A nanobody against the Arp2/3 complex 34 kDa subunit, one edit at a time

The target is the 34 kDa subunit of the Arp2/3 complex from Eutreptiella gymnastica, or possibly one domain of it; the complex nucleates branched actin filaments. The site is chemically mixed. The start of a helix offers a polar glutamine, an acidic residue and two greasy side chains, while a neighbouring strand presents a tyrosine and a tryptophan. Around them lie loops carrying a lysine, an exposed aspartate and a proline. A binder must cover the greasy and aromatic surface while finding partners for charges of both signs.

The target chain shown is: MAVPENLIVNLTFNPPELSILGSIKQGTLDKLMEKLQAHLPQATSSSPGQKSVLEFTYSDSPPHWYAKLPSAYCNEELGQSQFMLIIIDALEHGSEVGGSDWKLKASDAHNHDDSKVTYKFFFVQKV

The binder is a nanobody, a single antibody domain that grips through three loops, CDR1, CDR2 and CDR3. The starting design is: DVQLVESGGGVVQPGGSLRLSCVASGYAFSIFDFGWYRQAPGKEREKVAHISDDGKTDYADSAKGRFTISRDESKNTVYLQMNSLRPEDTAAYYCRADLRRPKPDYWGQGTLVTVSS

Predicted structure:
């Protein structure tokens, strides 16, 4: 039997930033990106002619995925909540695209001195 | 950091078989696609086989029907089974860890395959 893994998502507002630490499959990441990108017009303010594109980049030290939306602001609580629901739904249903289902186990929030808030979501792999 | 070590190369006669191995270090093996590439003297490096993080495979025309790529999650290892080897398969074979998004380059140092009578 495989040992369940852990995965952590950091979501910071504003501008929206996202980091994912853990063994998320590329198909799950693709679906998450697709859903978040489709949500941006409803959830964010952007300048005319400036298009925010969600793009994840992989790094090591430590291994993680990172994306930033530098031209967009998500100021409404409902928009932020929809952002969070999309993340949770995509991770909890990763098996629909050939990945793992991740179960949300905990959340936390951290206020920064520069008026940013980071929300941390802790997932455990369903095996 | 992902590090890749190939092994299994050697000298074989035409029609022979070899199994190449690529052991990946690092705790993120399962998120990567992997590919086997080869480079013969004086030629460009070319893709031979590819396996996605969900197990789907793809092969160059020169490898179809003769080579099989596979991955073993429990050993963090990618294999290339090469059957019916020909002299034109002689090359250095390289393992690559890949993603469909921007990432650092992750290549092994290569293993030499020589097919000669």
């Amino acid at each position: 039997m495989a040992v369940p893994e852990n995965l952590i998502v950091n979501l910071t507002f504003n501008p929206p930033e996202l980091s994912i630490l853990g063994s998320i499959k590329q198909g799950t990441l693709d679906k998450l990106m697709e859903k978040l990108q489709a949500h941006l017009p409803q959830a964010t303010s952007s300048s005319p002619g400036q298009k925010s594109v969600l793009e994840f980049t992989y790094s090591d030290s430590p291994p993680h995925w990172y994306a930033k939306l530098p031209s967009a602001y998500c100021n409404e609580e409902l928009g932020q909540s929809q952002f969070m629901l999309i993340i949770i739904d995509a991770l909890e249903h990763g098996s629909e695209v050939g990945g793992s289902d991740w179960k949300l186990k905990a959340s936390d929030a951290h206020n920064h001195d520069d008026s940013k808030v980071t929300y941390k979501f802790f997932f455990v792999q369903k095996v | 950091d992902v590090q890749l070590v190939e092994s299994g190369g050697g000298v074989v006669q035409p029609g022979g078989s070899l199994r190449l191995s690529c052991v990946a270090s690092g705790y993120a093996f399962s998120i990567f696609d992997f590919g086997w590439y080869r480079q013969a003297p004086g030629k460009e490096r070319e893709k031979v086989a590819h396996i996605s993080d969900d197990g789907k495979t793809d092969y160059a025309d020169s490898a179809k029907g003769r080579f099989t790529i596979s991955r073993d999650e429990s050993k963090n290892t990618v294999y290339l089974q090469m059957n019916s080897l020909r002299p034109e398969d002689t090359a250095a074979y390289y393992c690559r860890a890949d993603l469909r998004r921007p990432k650092p380059d992750y290549w092994g140092q290569g293993t030499l395959v020589t097919v000669s009578s």

Both chains are numbered sequentially from their first residue. Every structure and every verdict on binding below is computed, not measured.

In the starting model, CDR1 lays Tyr27 against the target's Pro63, and Ile31 and Phe32 against its Tyr58. Asp33 hydrogen-bonds to the target's Gln26. In CDR2, Asp53 sits beside the target's Lys25 and bonds through its side chain to the backbone of Gln26. In CDR3, Leu99 covers the target's Gln26, Tyr58 and Trp65, Arg100 and Arg101 pair with its Asp30, Pro104 rests on Tyr58, and Tyr106 hydrogen-bonds to Asp60. One awkward spot is binder Asp1, whose negative charge lies close to that of Asp60. Each variant is built on the best design so far, and its edits are carried forward only if it improves on that design.

The first variant combines S30G in CDR1 with P102K in CDR3, and the result is a predicted loss. Gly30 keeps the backbone hydrogen bond that Ser30 makes to the target's Lys25. Residue 102 has no lasting contact with the target as proline or as lysine, and Arg101 even gains contact with the target's Met33. The contacts do not explain the loss.

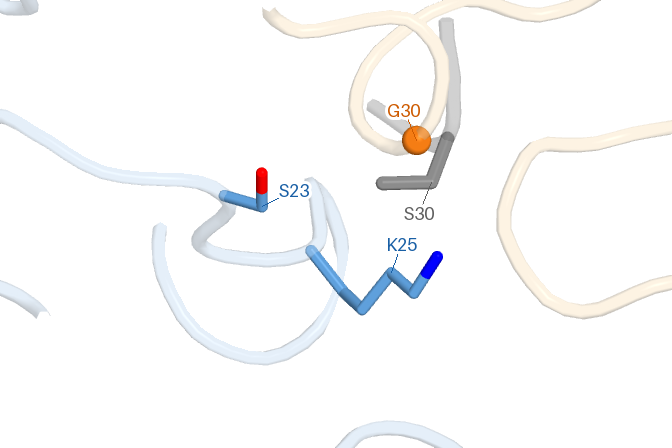
Close-up of S30G with the target's Ser23 and Lys25; the old side chain is gray, the new one orange and the target's residues blue. In every panel, a dashed line is a polar contact in that particular model; the text counts only contacts that most of the models share.

L99T, in CDR3, is tried alone and also brings a predicted loss. Leu99 lies against the target's Gln26, Tyr58 and Trp65; Thr99 has no reliably modelled position. Threonine is smaller and more polar, so it probably covers the two aromatic residues less well.

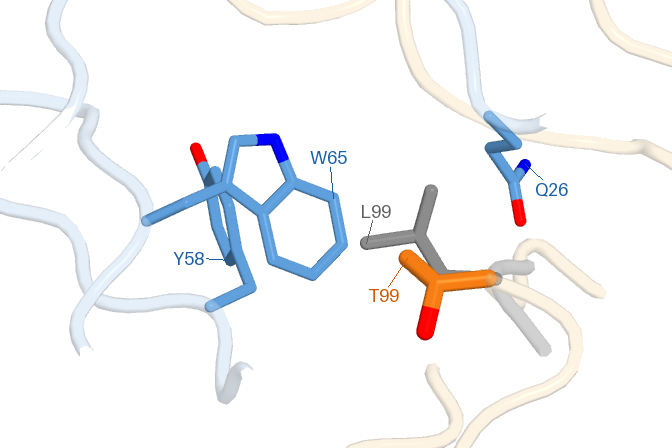
Close-up of L99T with the target's Gln26, Tyr58 and Trp65.

Next come D53Y in CDR2 and R100Y in CDR3, together a large predicted loss. Asp53 holds the target's Lys25 and Gln26, and Arg100 pairs with its Asp30 while covering Gln26. Neither tyrosine is placed with confidence. Tyrosine carries no charge to answer Lys25 or Asp30, a likely cost at both positions, though the pair cannot say which matters more.

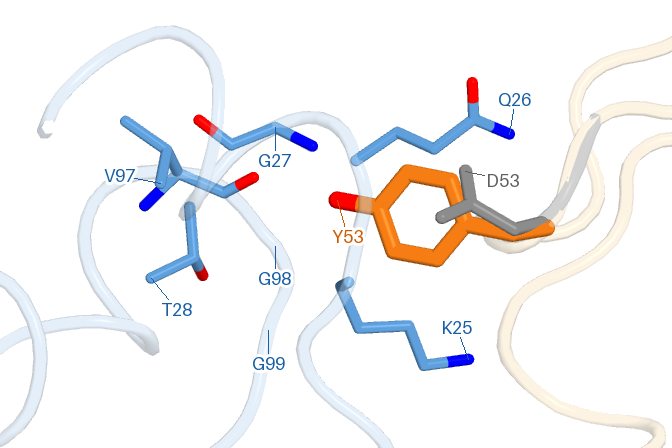
Close-up of D53Y, laid onto the earlier design's pose, with the target's Lys25, Gln26, Gly27, Thr28, Val97, Gly98 and Gly99.

D53P and D54N are neighbouring CDR2 edits, and the prediction is again a large loss. Asp54 only grazes the target's Gly98, so less seems to be at stake there than at Asp53, with its bonds to Lys25 and Gln26. Proline has no acidic side chain to replace those interactions, which may be why the model loses its hold on this loop. The two edits are not separated.

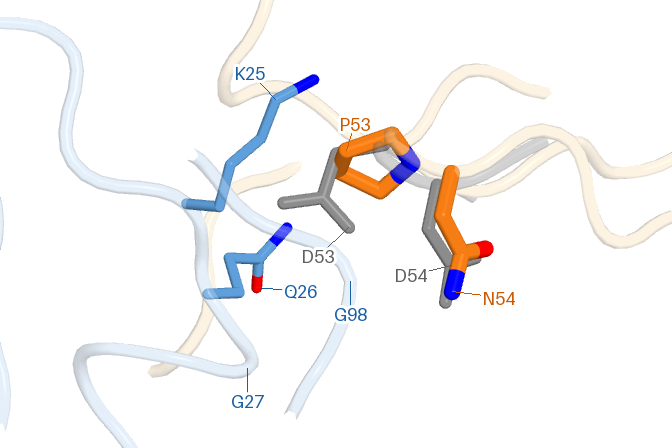
Close-up of D53P and D54N, laid onto the earlier design's pose, with the target's Lys25, Gln26, Gly27 and Gly98.

D53N joins two CDR3 edits, R100T and Y106E, in a variant with a large predicted loss. Asparagine is close to aspartate in size but uncharged, threonine cannot pair with the target's Asp30, and Glu106 replaces a tyrosine that hydrogen-bonds to Asp60. None of the three new residues settles into a dependable position. The charge changes are all unfavorable on paper, but their shares are unknown.

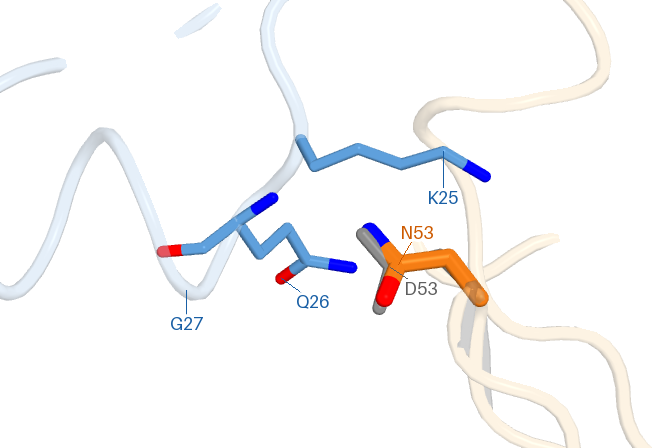
Close-up of D53N, laid onto the earlier design's pose, with the target's Lys25, Gln26 and Gly27.

F32D in CDR1 and R101M in CDR3 give another large predicted loss. Phe32 rests on the target's Tyr58; Arg101 pairs with Asp30 and lies against Trp65. The new side chains have no trustworthy placement. Swapping an aromatic ring for a charged group beside Tyr58 is a plausible cause, but the part played by residue 101 stays open.

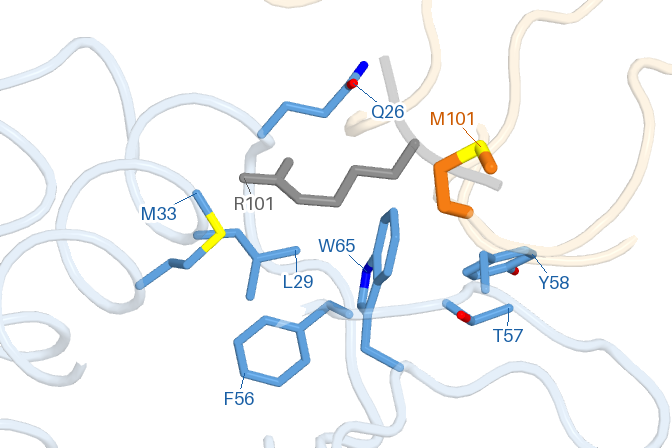
Close-up of R101M, laid onto the earlier design's pose, with the target's Gln26, Leu29, Met33, Phe56, Thr57, Tyr58 and Trp65.

F32Y tests that CDR1 position alone, with a predicted loss. The edit adds just a hydroxyl group to the ring, yet the firm contact with the target's Tyr58 thins to a light touch on Tyr58 and Gln26. The extra polar group may sit less comfortably there than plain phenylalanine.

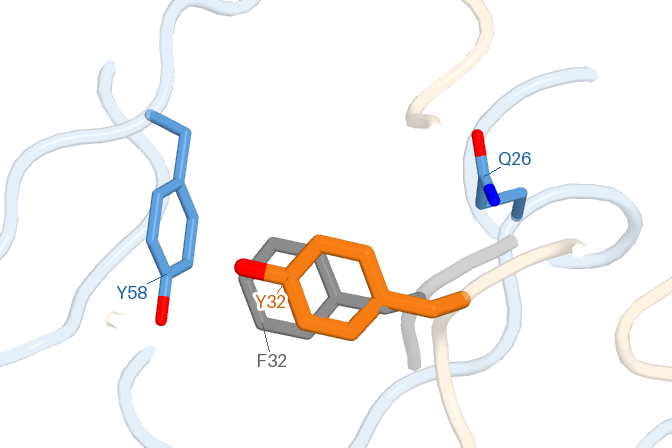
Close-up of F32Y with the target's Gln26 and Tyr58.

F32L is then paired with R101P, and the outcome is a large predicted loss. Leucine stays greasy but lacks the ring that Phe32 sets against the target's Tyr58, while proline cannot pair with Asp30 as Arg101 does. Neither replacement is modelled with confidence. Proline's rigidity may also disturb CDR3, though nothing here isolates it.

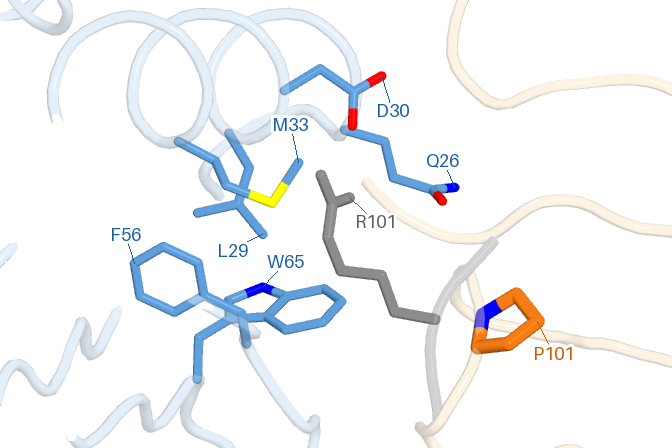
Close-up of R101P, laid onto the earlier design's pose, with the target's Gln26, Leu29, Asp30, Met33, Phe56 and Trp65.

Y27E in CDR1 and P102I in CDR3 make a variant with a predicted loss, even though its contacts look richer. Glu27 still lies against the target's Pro63, Ile102 reaches Tyr58, Arg101 meets Met33, and Asp1 gains a backbone hydrogen bond to Asp60. One possible cost is the added negative charge in a region where Asp1 and the target's Asp60 are already close.

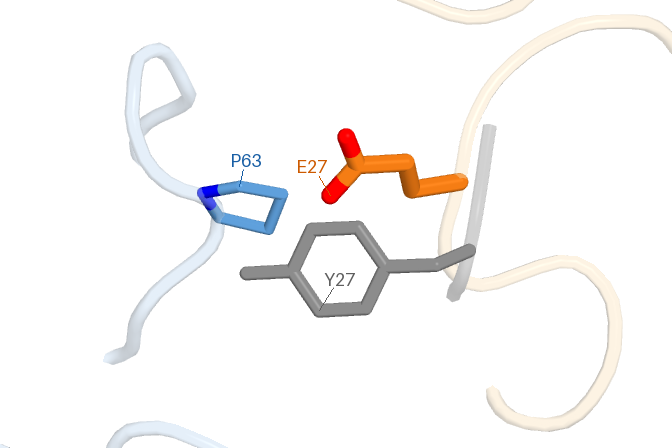
Close-up of Y27E with the target's Pro63.

Y27I and D33E in CDR1 come with D54G in CDR2, and the prediction is a large loss. Tyr27 covers the target's Pro63, Asp33 hydrogen-bonds to Gln26, and Asp54 makes only slight contact with Gly98. All three positions lose their defined placement. Glutamate keeps the charge of Asp33 but is longer, so it may not fit the same hydrogen bond; the edits cannot be ranked against one another.

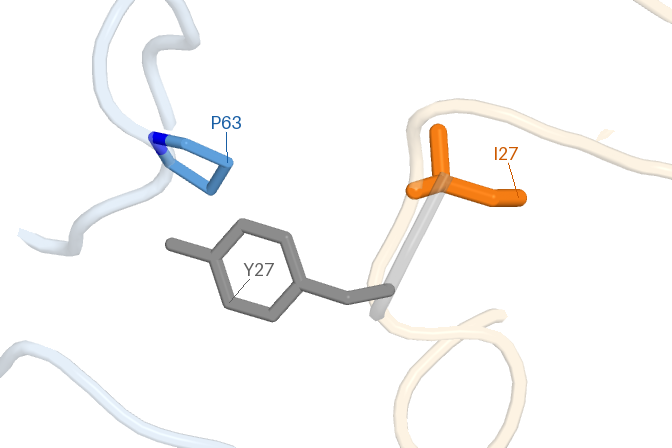
Close-up of Y27I, laid onto the earlier design's pose, with the target's Pro63.

Y27I returns with D33P and D53S, again with a large predicted loss. This variant removes both aspartates that engage the target's Gln26, one in CDR1 and one in CDR2, and the model offers no firm position for their replacements. Losing two acidic side chains near Lys25 and Gln26 is a reasonable explanation, although Y27I may contribute.

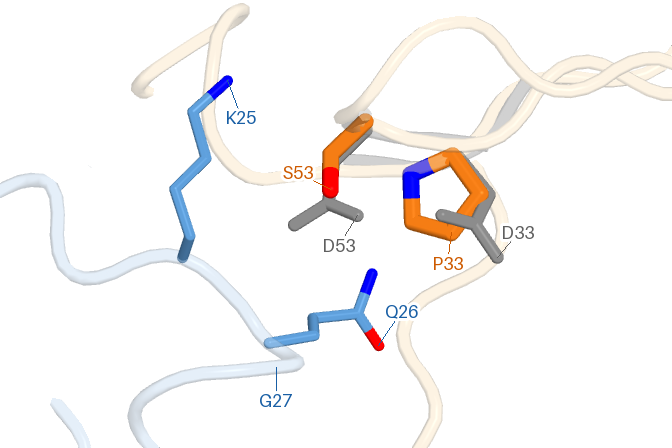
Close-up of D33P and D53S, laid onto the earlier design's pose, with the target's Lys25, Gln26 and Gly27.

Y27F and D53S form a smaller combination, and it too shows a large predicted loss. Phenylalanine keeps the ring that Tyr27 lays on the target's Pro63, whereas serine gives up the negative charge beside Lys25. That makes D53S the likelier culprit, but neither residue is confidently placed and neither edit is tested alone.

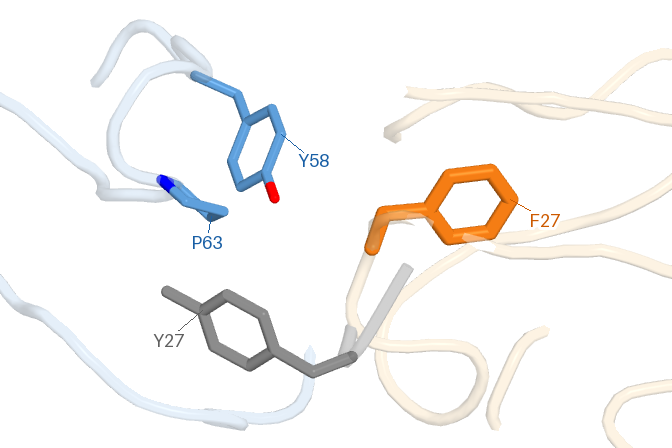
Close-up of Y27F, laid onto the earlier design's pose, with the target's Tyr58 and Pro63.

P104K, a single edit in CDR3, gives a predicted loss. Pro104 rests on the target's Tyr58, but Lys104 keeps no lasting contact. The loop rearranges: Pro102 now reaches Tyr58, and Arg101 gains Met33 and a backbone-to-backbone hydrogen bond with Tyr58. In exchange, Leu99 lets go of Gln26 and Trp65, and Ile31 of Ser23. Losing greasy cover probably outweighs the gains.

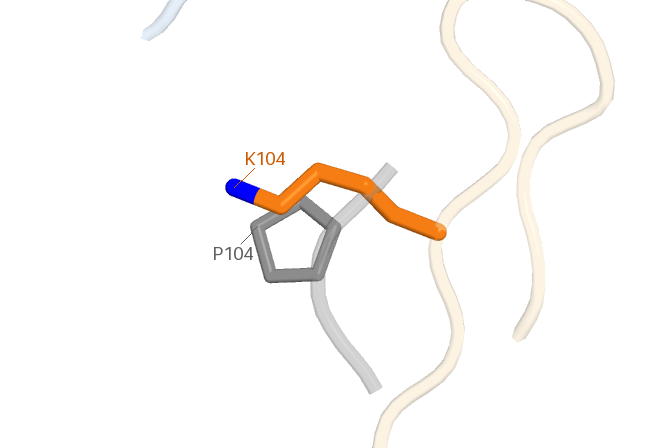
Close-up of P104K, with the old binder laid onto the new pose and no target residue close enough to be drawn.

I31N, in CDR1, stands alone and produces a large predicted loss. Ile31 fits against the target's Ser23 and Tyr58, and its backbone bonds to Gln26. Asn31 is not placed reliably. Asparagine is similar in bulk but polar, which suggests that this spot needs a greasy side chain.

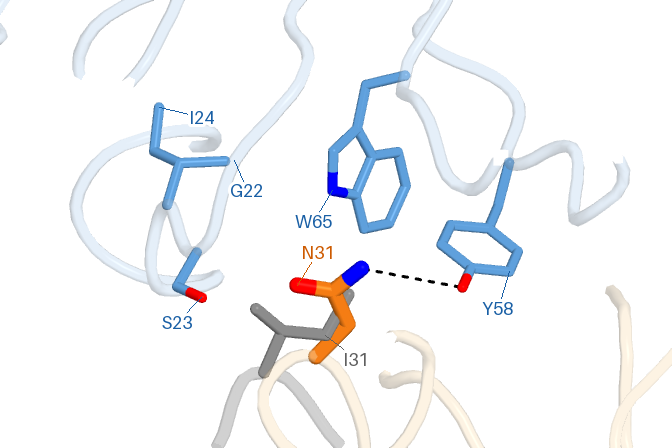
Close-up of I31N with the target's Gly22, Ser23, Ile24, Tyr58 and Trp65.

F32W, D53H and R100Q span all three loops, and together they bring a large predicted loss. Tryptophan remains aromatic but is bulkier than Phe32; histidine lacks the firm negative charge of Asp53, and glutamine cannot form Arg100's charge pair with the target's Asp30. The model finds no clear place for any of them. Weaker charge matching is a fair inference, without a way to divide the blame.

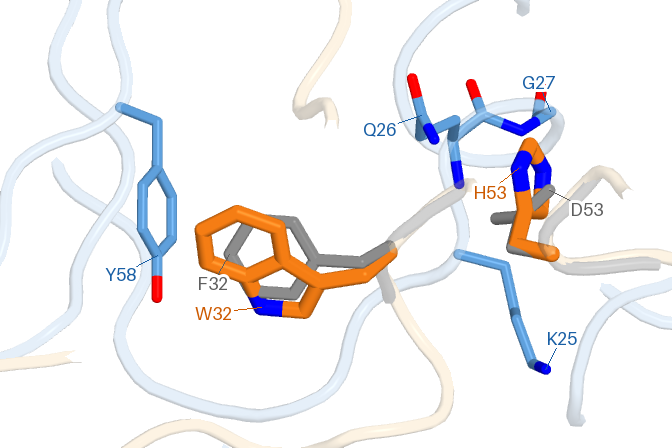
Close-up of F32W and D53H, laid onto the earlier design's pose, with the target's Lys25, Gln26, Gly27 and Tyr58.

A28Y is combined with F32Y, both in CDR1, and the variant shows a predicted gain, so both edits are carried forward. Ala28 merely brushes the target's Tyr58. Tyr28 lies against Gly22, Ser23 and Pro63, and its side chain hydrogen-bonds to the backbone of Gly22. Tyr32 still touches Gln26 and Tyr58 only lightly, and Asp1 gains a backbone hydrogen bond to Asp60. Since F32Y alone is a predicted loss, the larger side chain at 28 probably supplies the improvement.

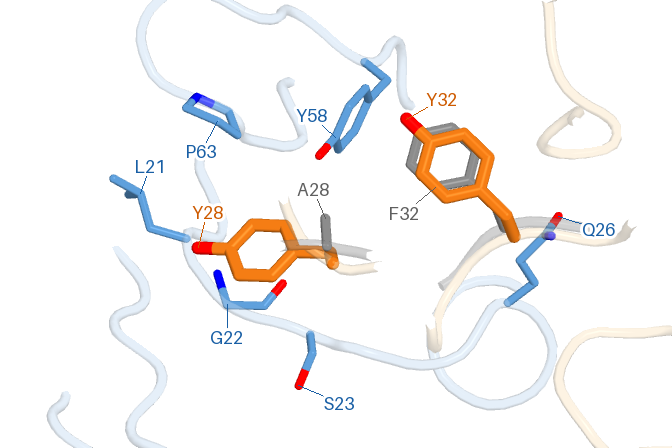
Close-up of A28Y and F32Y with the target's Leu21, Gly22, Ser23, Gln26, Tyr58 and Pro63.

P102A, a lone CDR3 edit on this new background, brings a further predicted gain and is kept. Pro102 has no lasting contact, while Ala102 settles against the target's Trp65. A small, greasy residue apparently suits the space beside that ring.

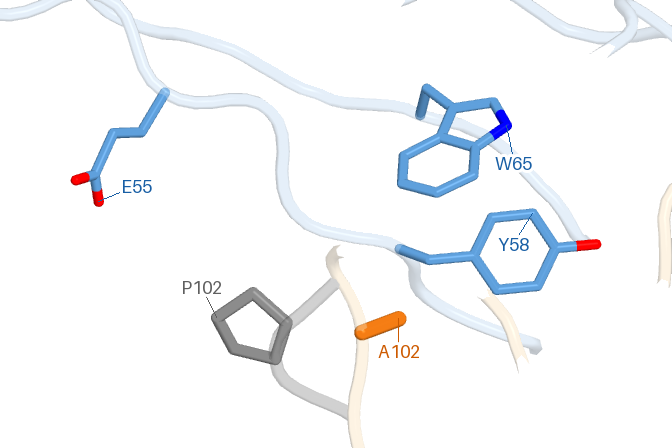
Close-up of P102A with the target's Glu55, Tyr58 and Trp65.

Y27Q in CDR1 joins R101V and P104L in CDR3, and the result is a predicted gain; all three edits are adopted. Gln27 stays on the target's Pro63, and Leu104 lightly touches Tyr58. Arg101 pairs with Asp30 and contacts Met33 and Trp65; Val101 gives up the charge pair but covers Gln26, Leu29, Met33 and Trp65, with a backbone hydrogen bond to Gln26. Asp98 adds another backbone bond to Gln26, while Asp33 loses its own, and Asp53 and Leu99 no longer lie against that residue. Better greasy cover by Val101 may help, but the three edits are not separated.

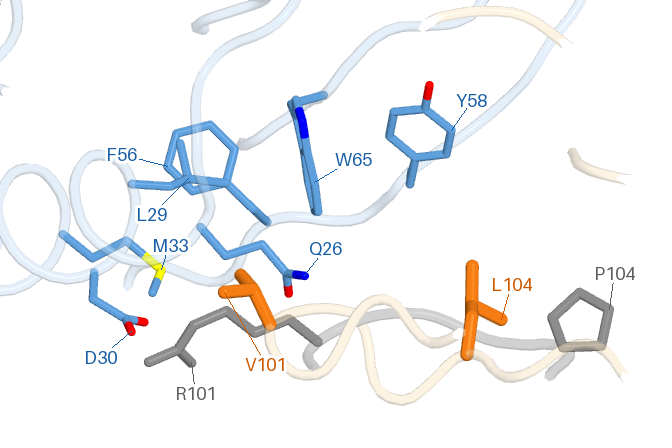
Close-up of R101V and P104L with the target's Gln26, Leu29, Asp30, Met33, Phe56, Tyr58 and Trp65.

This last variant is the best design overall, a large predicted gain over the start, and its interface is modelled with confidence. It carries Y27Q, A28Y, F32Y, R101V, P102A and P104L: DVQLVESGGGVVQPGGSLRLSCVASGQYFSIYDFGWYRQAPGKEREKVAHISDDGKTDYADSAKGRFTISRDESKNTVYLQMNSLRPEDTAAYYCRADLRVAKLDYWGQGTLVTVSS

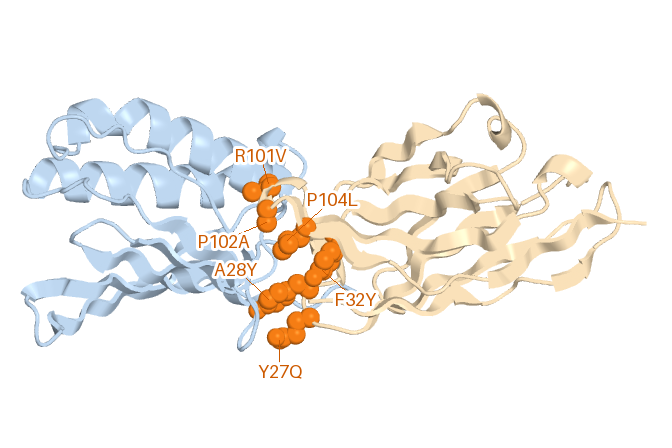
The whole final complex, with the target pale blue, the binder pale orange and the side chains that differ from the start shown as orange spheres.

The predictions favor a binder that gives this target greasy cover in the middle and well-placed charge at the edges. The clearest evidence comes from edits tried alone. Position 31 favors isoleucine over asparagine, against the target's Ser23 and Tyr58. Position 99 favors leucine over threonine, against Tyr58 and Trp65. At 102, small alanine beside Trp65 improves on proline, whereas lysine and isoleucine appear only in losing pairs. Lysine at 104 is unfavorable; leucine is accepted there, though only in company.

At 101, valine suits the greasy patch of Leu29, Met33 and Trp65, even at the cost of a charge pair with Asp30. Arg100 still makes that pair in the final model, so one arginine may be enough. Methionine and proline at 101 fail only alongside changes at Phe32, and so remain unsettled. Tyrosine at 28 looks valuable for reaching Gly22, Ser23 and Pro63. At 32, phenylalanine is preferred to tyrosine when that edit stands alone, yet tyrosine is tolerated beside Tyr28; going back to phenylalanine there is untested.

Aspartate at 53, next to Lys25 and Gln26, is best left in place: every variant that replaces it shows a large predicted loss, although always with other edits. Keeping arginine at 100, facing Asp30, rests on similar but equally entangled evidence. Position 27 accepts neutral, polar glutamine against Pro63, while added negative charge near Asp60 looks risky. What the predictions advise against, then, is polar substitution in the greasy center, loss of the acid beside Lys25, and more acid near Asp60.